# Reshaping a nanobody against spore protein YabP

Our target is spore protein YabP: MAEGTKKDTRHKLTLEDRERMSITGVLDVLSFDEESIIAETEKGMLILRGNNIHVGKLNLDEGEVSIDGAIDSIEYSENGITKTKNSFLNRIFK

Our starting nanobody, numbered sequentially along its chain: QVQLQESGGGLVQPGGSLRLSCAASGTTSSSYTMGWYRQAPGKERELVASISYRGETLYAESVEGRFTISRDNVKNTLYLQMNSLKPEDTAMYYCRDMENQSWGQGTQVTVSS

A model of the two together, with the target as the first chain:
Amino acid sequence: MAEGTKKDTRHKLTLEDRERMSITGVLDVLSFDEESIIAETEKGMLILRGNNIHVGKLNLDEGEVSIDGAIDSIEYSENGITKTKNSFLNRIFK
Amino acid sequence: QVQLQESGGGLVQPGGSLRLSCAASGTTSSSYTMGWYRQAPGKERELVASISYRGETLYAESVEGRFTISRDNVKNTLYLQMNSLKPEDTAMYYCRDMENQSWGQGTQVTVSS
């Protein structure tokens, strides 16, 4: 049944100086490099783009992620694209 | 399609070490984002360590400094070196090819005295 983590953990994103981001409600990190991070959150797929970005701390048991770097954009995508993740990733990284 | 097979699990005492391997077969090798996940009893599967297509690494806070992910692209094998093991590391460990969305069948790690 509901053996896993409860899904009602509040998703919150705090961005300081466009350099430091704290995120809660994170379920998974699907892709990362210095220019982008793709994460699955309670509120959908989160796409971050920027320069010299890195995941600082990752605590998925608590659904917490910190990110450092120059943040250029923050975008959410709909939940219905999970089955086409490879197509989605190809579009993002092209 | 990529087929993934984990190995290297077992029973180990606290403070011990294990090295997990994940062999990729049945398709062309490529440098994709790969990861190790674990599932403890009563919990959901969670990302433990990941290595990006460029070789950058990411670790869950609970294992940082103790676990090391690495990849041998010649052998198409992903590794997880687990040092200073604790009872809370007890779980089924899975290898994942995140771009092809392929999972291995898992290898059990049990840390107990």
């Amino acid at each position: 049944m509901a053996e896993g983590t409860k899904k009602d953990t509040r998703h919150k994103l705090t961005l300081e100086d466009r350099e430091r981001m704290s995120i809660t409600g994170v379920l998974d990190v699907l892709s990362f490099d210095e220019e982008s991070i793709i994460a699955e959150t309670e509120k959908g797929m989160l796409i971050l783009r920027g320069n010299n970005i890195h995941v600082g701390k990752l605590n998925l048991d608590e659904g917490e992620v910190s990110i450092d770097g120059a943040i250029d954009s923050i975008e959410y995508s709909e939940n219905g694209i999970t089955k086409t993740k490879n197509s989605f990733l190809n579009r993002i990284f092209k | 399609q990529v087929q993934l097979q984990e190995s290297g699990g077992g029973l180990v005492q606290p403070g011990g070490s294990l090295r997990l391997s994940c062999a990729a077969s049945g398709t062309t090798s490529s440098s994709y984002t790969m990861g190790w996940y674990r599932q403890a009893p009563g919990k959901e599967r969670e990302l433990v360590a990941s290595i990006s297509y460029r070789g950058e690494t990411l670790y869950a806070e609970s294992v940082e400094g103790r676990f090391t992910i690495s990849r041998d692209n010649v052998k198409n094998t992903l590794y997880l070196q687990m040092n200073s093991l604790k009872p809370e590391d007890t779980a089924m460990y899975y290898c994942r090819d995140m771009e092809n969305q392929s999972w291995g069948q898992g290898t059990q790690v049990t840390v107990s005295s």

Structures and outcomes here are all computed rather than measured, reflecting how a predictive model judges each variant's interface.

## Round 1

We begin with I51->L, S52->F and R54->I in the binder's CDR2, and the variant is predicted to bind much worse. Our small S52 rests against the target's F32, so a bulky ring may not fit there. That is only an inference: when a variant cannot be placed reliably, as here, we have no new contacts to inspect.

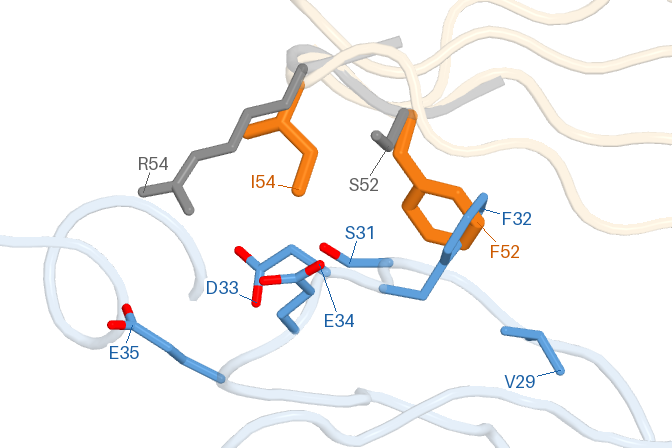
S52->F and R54->I overlaid on the earlier pose near target F32 and E35, with old side chains gray, new ones orange and target residues blue. In every panel, a dashed line is a polar contact in that particular model; some don't hold up in repeat predictions, and the text doesn't count them.

## Round 2

Next come E56->D, T57->A and Y59->V, again in CDR2, which are predicted to diminish binding. Our E56 lies against the target's D33, close to its negative E34. Aspartate keeps that unfavorable charge, while the other changes trim residues that only graze the target. The binder's placement becomes uncertain, and the cause is unclear.

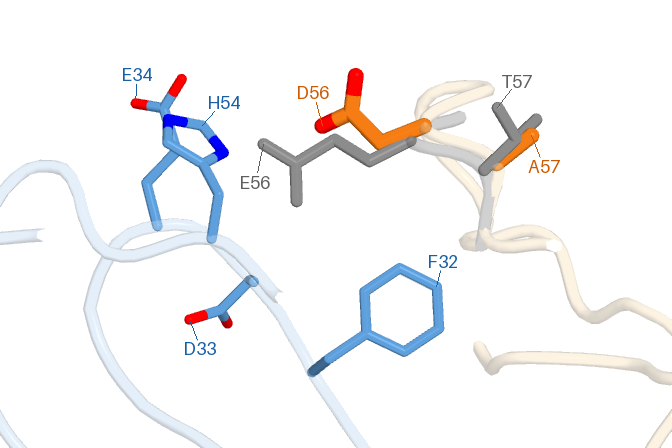
E56->D and T57->A on the earlier pose, near target F32, D33 and E34.

## Round 3

With S52->A, L58->S and, in CDR3, N100->D, we get a far poorer predicted binder. Notice that our L58 nestles among the target's V29, F32, V55 and its own L58. A small, polar serine would leave this hydrophobic patch poorly covered, which may be why no dependable arrangement emerges.

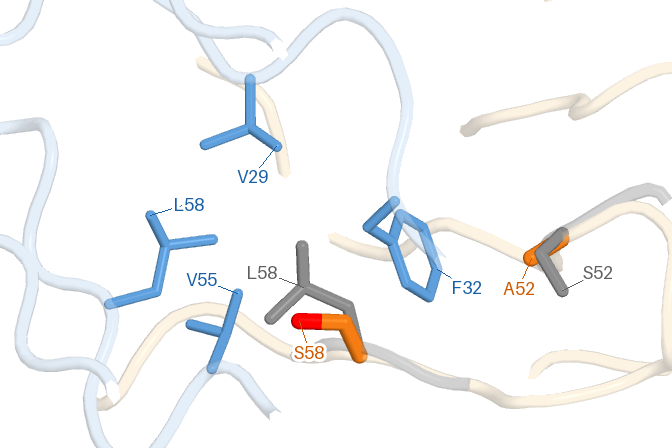
L58->S and S52->A on the earlier pose, beside target V29, F32, V55 and L58.

## Round 4

The combination Y53->E, L58->N and M98->F underperforms badly in silico. We find no trustworthy pose, but there are two suspects. Asparagine puts a polar amide into that same greasy patch, and glutamate replaces a tyrosine that hydrogen-bonds to the target's D33 with a charge D33 should repel.

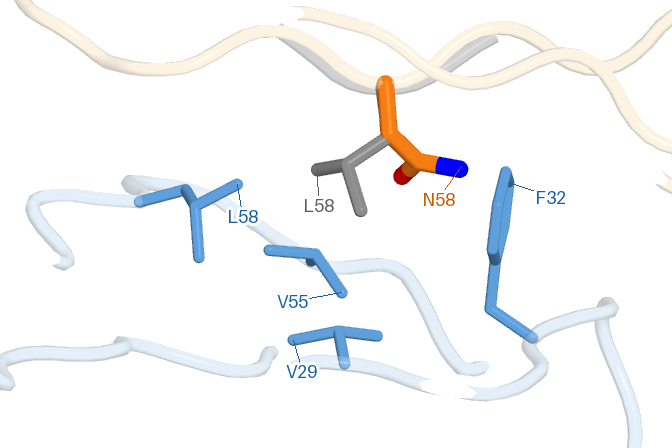
L58->N on the earlier pose, facing target V29, F32, V55 and L58.

## Round 5

In CDR3, R96->V and M98->T leave predicted binding about the same. The binder sits differently, however. Its salt bridge from R96 to the target's D28 is gone; V96 now meets target F32, and T98 meets target F32, V55 and L58. New packing may offset the lost charge pair. The starting design remains our running best.

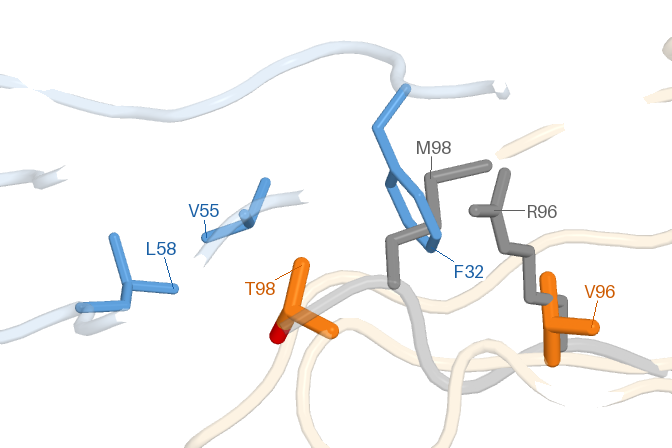
M98->T and R96->V beside target F32, V55 and L58, with the old binder overlaid on the new pose.

## Round 6

Now we take T33->V in CDR1 with L58->K and Y59->R, a set predicted to destabilize the complex. Lysine would bring a charge into the hydrophobic patch our leucine covers, and burying a charge is costly. With three changes and no clear placement, that explanation stays tentative.

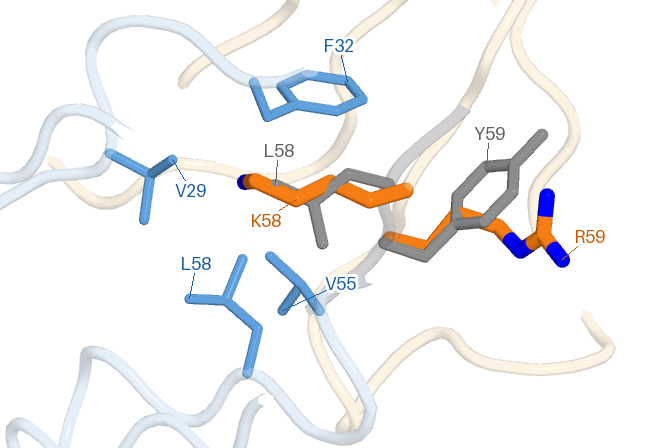
L58->K and Y59->R on the earlier pose, near target V29, F32, V55 and L58.

## Round 7

Pairing S52->F with R54->N is predicted to diminish binding sharply. Our R54 only brushes the target's E35, though asparagine does give up a complementary charge. As in round 1, the binder's position is unresolved, and we cannot separate crowding at target F32 from loss of the arginine.

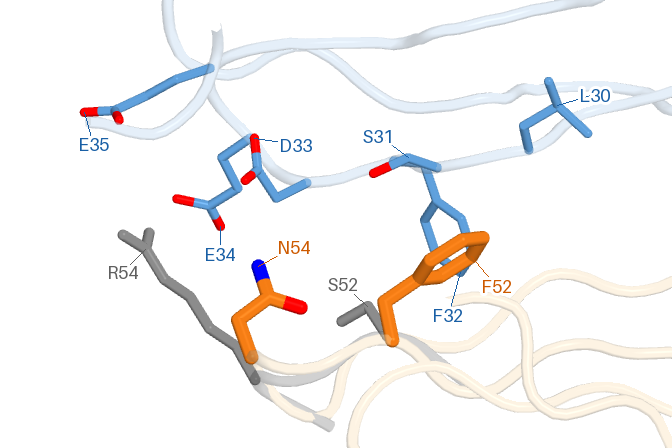
S52->F and R54->N on the earlier pose, near target F32, D33, E34 and E35.

## Round 8

Together, T33->V, S52->N and M98->N are predicted to boost binding. Our N52 keeps serine's contact with target F32 and adds a hydrogen bond to its backbone. Where M98 barely reached the target, N98 bonds to the backbone of target L30. Our V33 settles against target S31, and our Y32 gains contact with target L89.

Short amides seem well suited to this exposed strand backbone, though no single change can claim the credit. We carry all three forward as the running best.

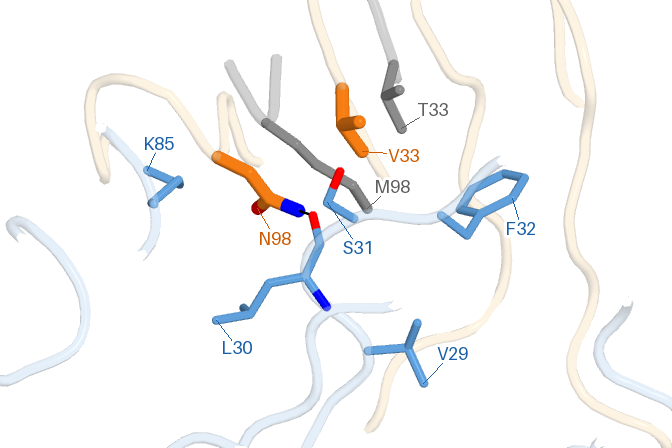
M98->N and T33->V beside target V29, L30, S31 and F32.

## Round 9

On this new background, Y32->F, S50->G and Y59->Q give a much poorer predicted binder, with no convincing pose. Our Y32 leans on the target's L89 and F93, and phenylalanine retains the ring. The other two positions hardly touch the target, so the contacts don't explain this result.

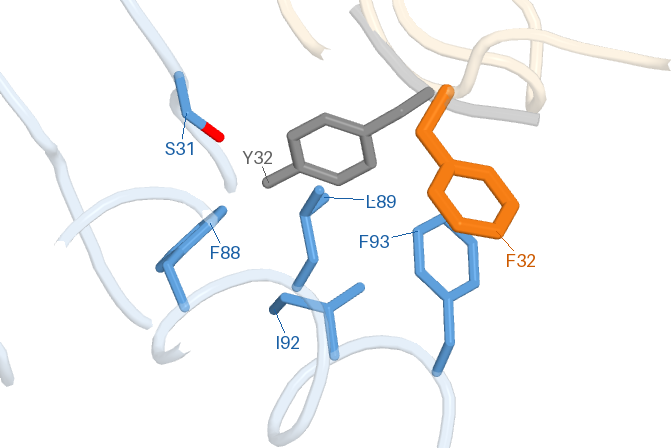
Y32->F on the earlier pose, near target F88, L89, I92 and F93.

## Round 10

What about L58->F with E99->Q? The pair is predicted to destabilize the complex severely, leaving the pose in doubt. Phenylalanine is hydrophobic, but its rigid ring may not fit where leucine does. Our E99 also contacts the target's L89, so either change could matter.

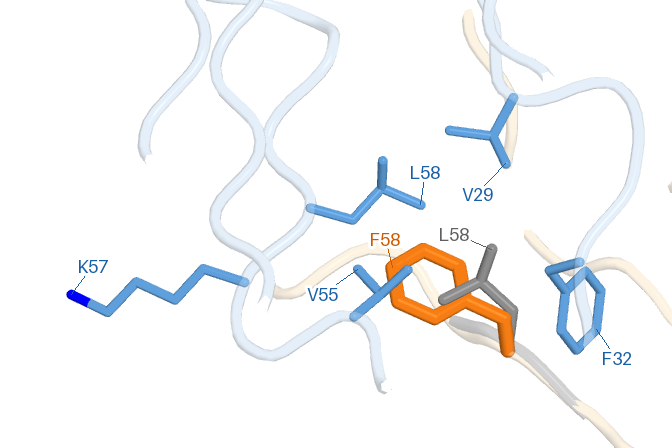
L58->F on the earlier pose, among target V29, F32, V55 and L58.

## Round 11

The variant with E56->I and Y59->L outperforms the running best in silico. Isoleucine removes the negative charge beside the target's E34 and lies against both E34 and F32, plausibly trading repulsion for packing. Our L59, like the tyrosine, just skims target L58.

Elsewhere, our R54 gains a salt bridge to target E34, and our V33 and L47 reach target F32 and L58, respectively. Our Y32 and E61 lose their packing against target L89 and K57. Both changes join the running best.

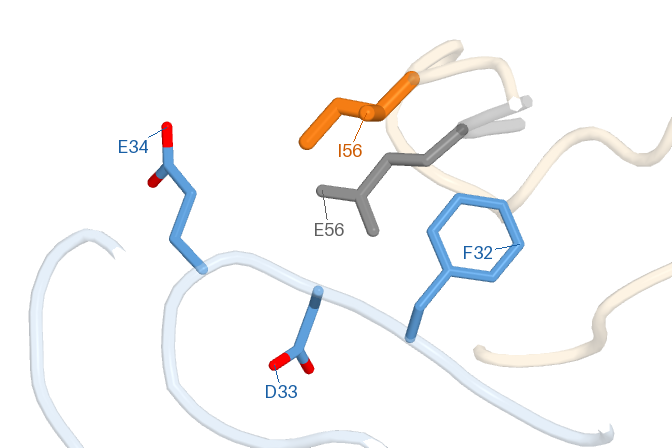
E56->I next to target F32, D33 and E34.

## Round 12

Introducing V33->D, L58->I and N100->S, we get a variant predicted to bind far worse. Aspartate puts a charge where our valine meets target S31 and F32. Isoleucine branches closer to the backbone than leucine and may fit the hydrophobic patch less well. Lacking a reliable structure, we can't choose between these explanations.

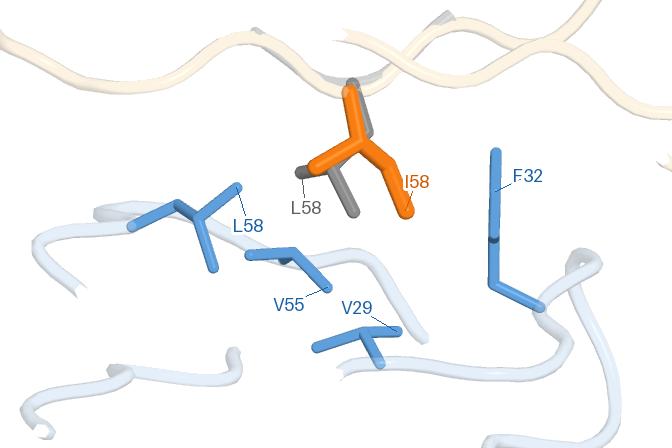
L58->I on the earlier pose, against target V29, F32, V55 and L58.

## Round 13

The trio R54->K, L58->Y and R96->M underperforms by a wide margin in silico, and its placement is uncertain. Three contacts are at stake. Lysine alters our salt bridge to target E34, tyrosine may crowd the hydrophobic patch, and methionine cannot pair with target D28.

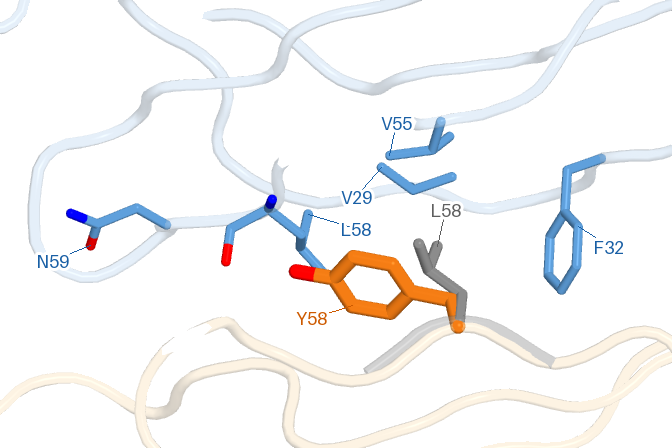
L58->Y on the earlier pose, near target V29, F32, V55 and L58.

## Round 14

L59->F with R96->I is predicted to diminish binding greatly. Here we can see the new contacts. Our F59 still only grazes target L58, while I96 gives up the salt bridge to target D28 and finds no lasting replacement. Our K43 also loses its bridge to target D61, although our E61 regains contact with target K57. Losing two charge pairs, without the compensating packing of round 5, is a likely explanation.

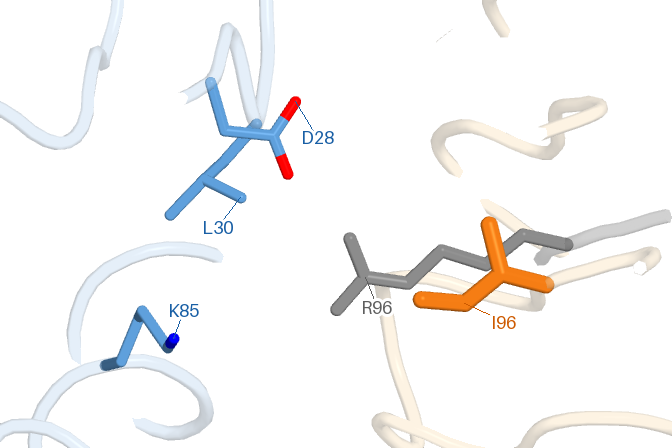
R96->I near target D28, L30 and K85.

## Round 15

Next, L59->D, R96->F and Q101->D produce a far poorer predicted binder. We again remove the partner of target D28, and we add two negative charges facing a largely acidic surface, one where our Q101 touches target N86. Electrostatics could be responsible, but the structure is too uncertain to tell.

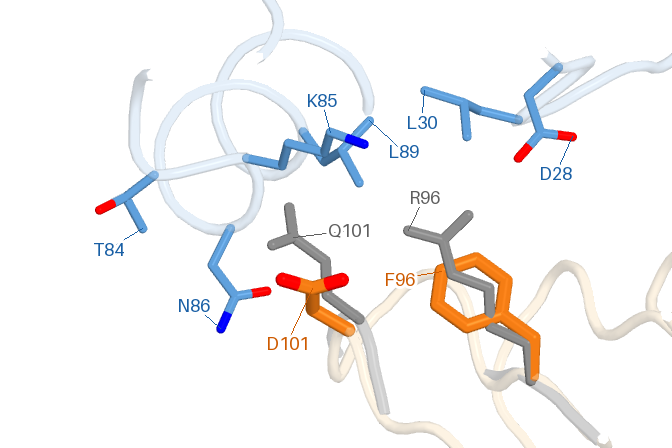
Q101->D and R96->F on the earlier pose, near target D28, K85 and N86.

## Round 16

Two tryptophans, V33->W and I51->W, are predicted to destabilize the complex strongly. Our V33 already sits against target S31 and F32, so the largest side chain may simply lack room. Our I51 scarcely reaches the target, and bulk there might disturb the nanobody itself. No credible pose is available to check either idea.

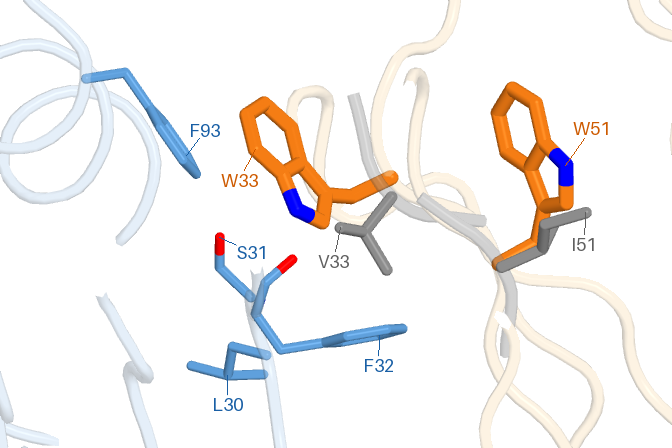
V33->W and I51->W on the earlier pose, near target S31, F32 and F93.

## Round 17

With Y32->N, Y53->D and I56->Q, we have a better predicted binder. Our positions 32 and 53 make no consistent target contact before or after. Glutamine stays neutral beside the target's acidic D33 and E34, but touches the surface more lightly than isoleucine did.

Our R54 now lies against target D33 and forms a salt bridge with target E35, while V33 and L47 lose their round 11 contacts. The arginine's new position may help, but the contacts only partly explain the gain. We keep all three changes.

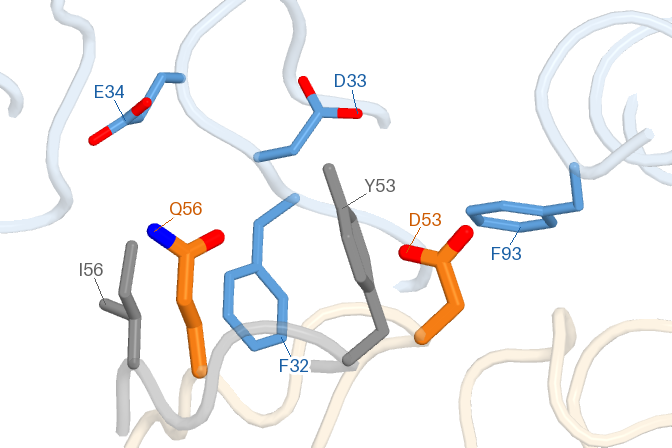
I56->Q and Y53->D near target F32, D33, E34 and F93.

## What this target asks of a binder

The round 17 design is our overall best. It is predicted to bind far better than the start, with moderate confidence in its interface.

Here is its sequence: QVQLQESGGGLVQPGGSLRLSCAASGTTSSSNVMGWYRQAPGKERELVASINDRGQTLLAESVEGRFTISRDNVKNTLYLQMNSLKPEDTAMYYCRDNENQSWGQGTQVTVSS

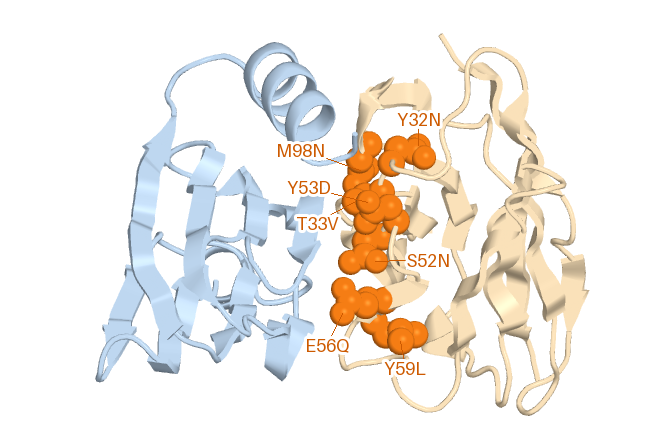
The final complex, with the target pale blue, the binder pale orange and side chains that differ from the start as orange spheres.

So what do the predictions favor? First, leucine at binder position 58, covering target V29, F32, V55 and L58. Every variant replacing it fares worse, though always alongside other changes.

Second, compact side chains along the target's strand: our N52 and N98 bond to the backbone of F32 and L30, while our V33 and S50 rest against S31 and F32. Our E61 adds a backbone hydrogen bond to target L58.

Third, partners for the target's acids: our R96 and Y37 for D28, R54 for E35, and K43 for D61. A neutral residue at binder position 56 appears preferable beside target E34.

The predictions argue against large rings at binder positions 33, 52 and 58, polar or charged side chains in the hydrophobic patch, and giving up R96 without gaining contacts in return.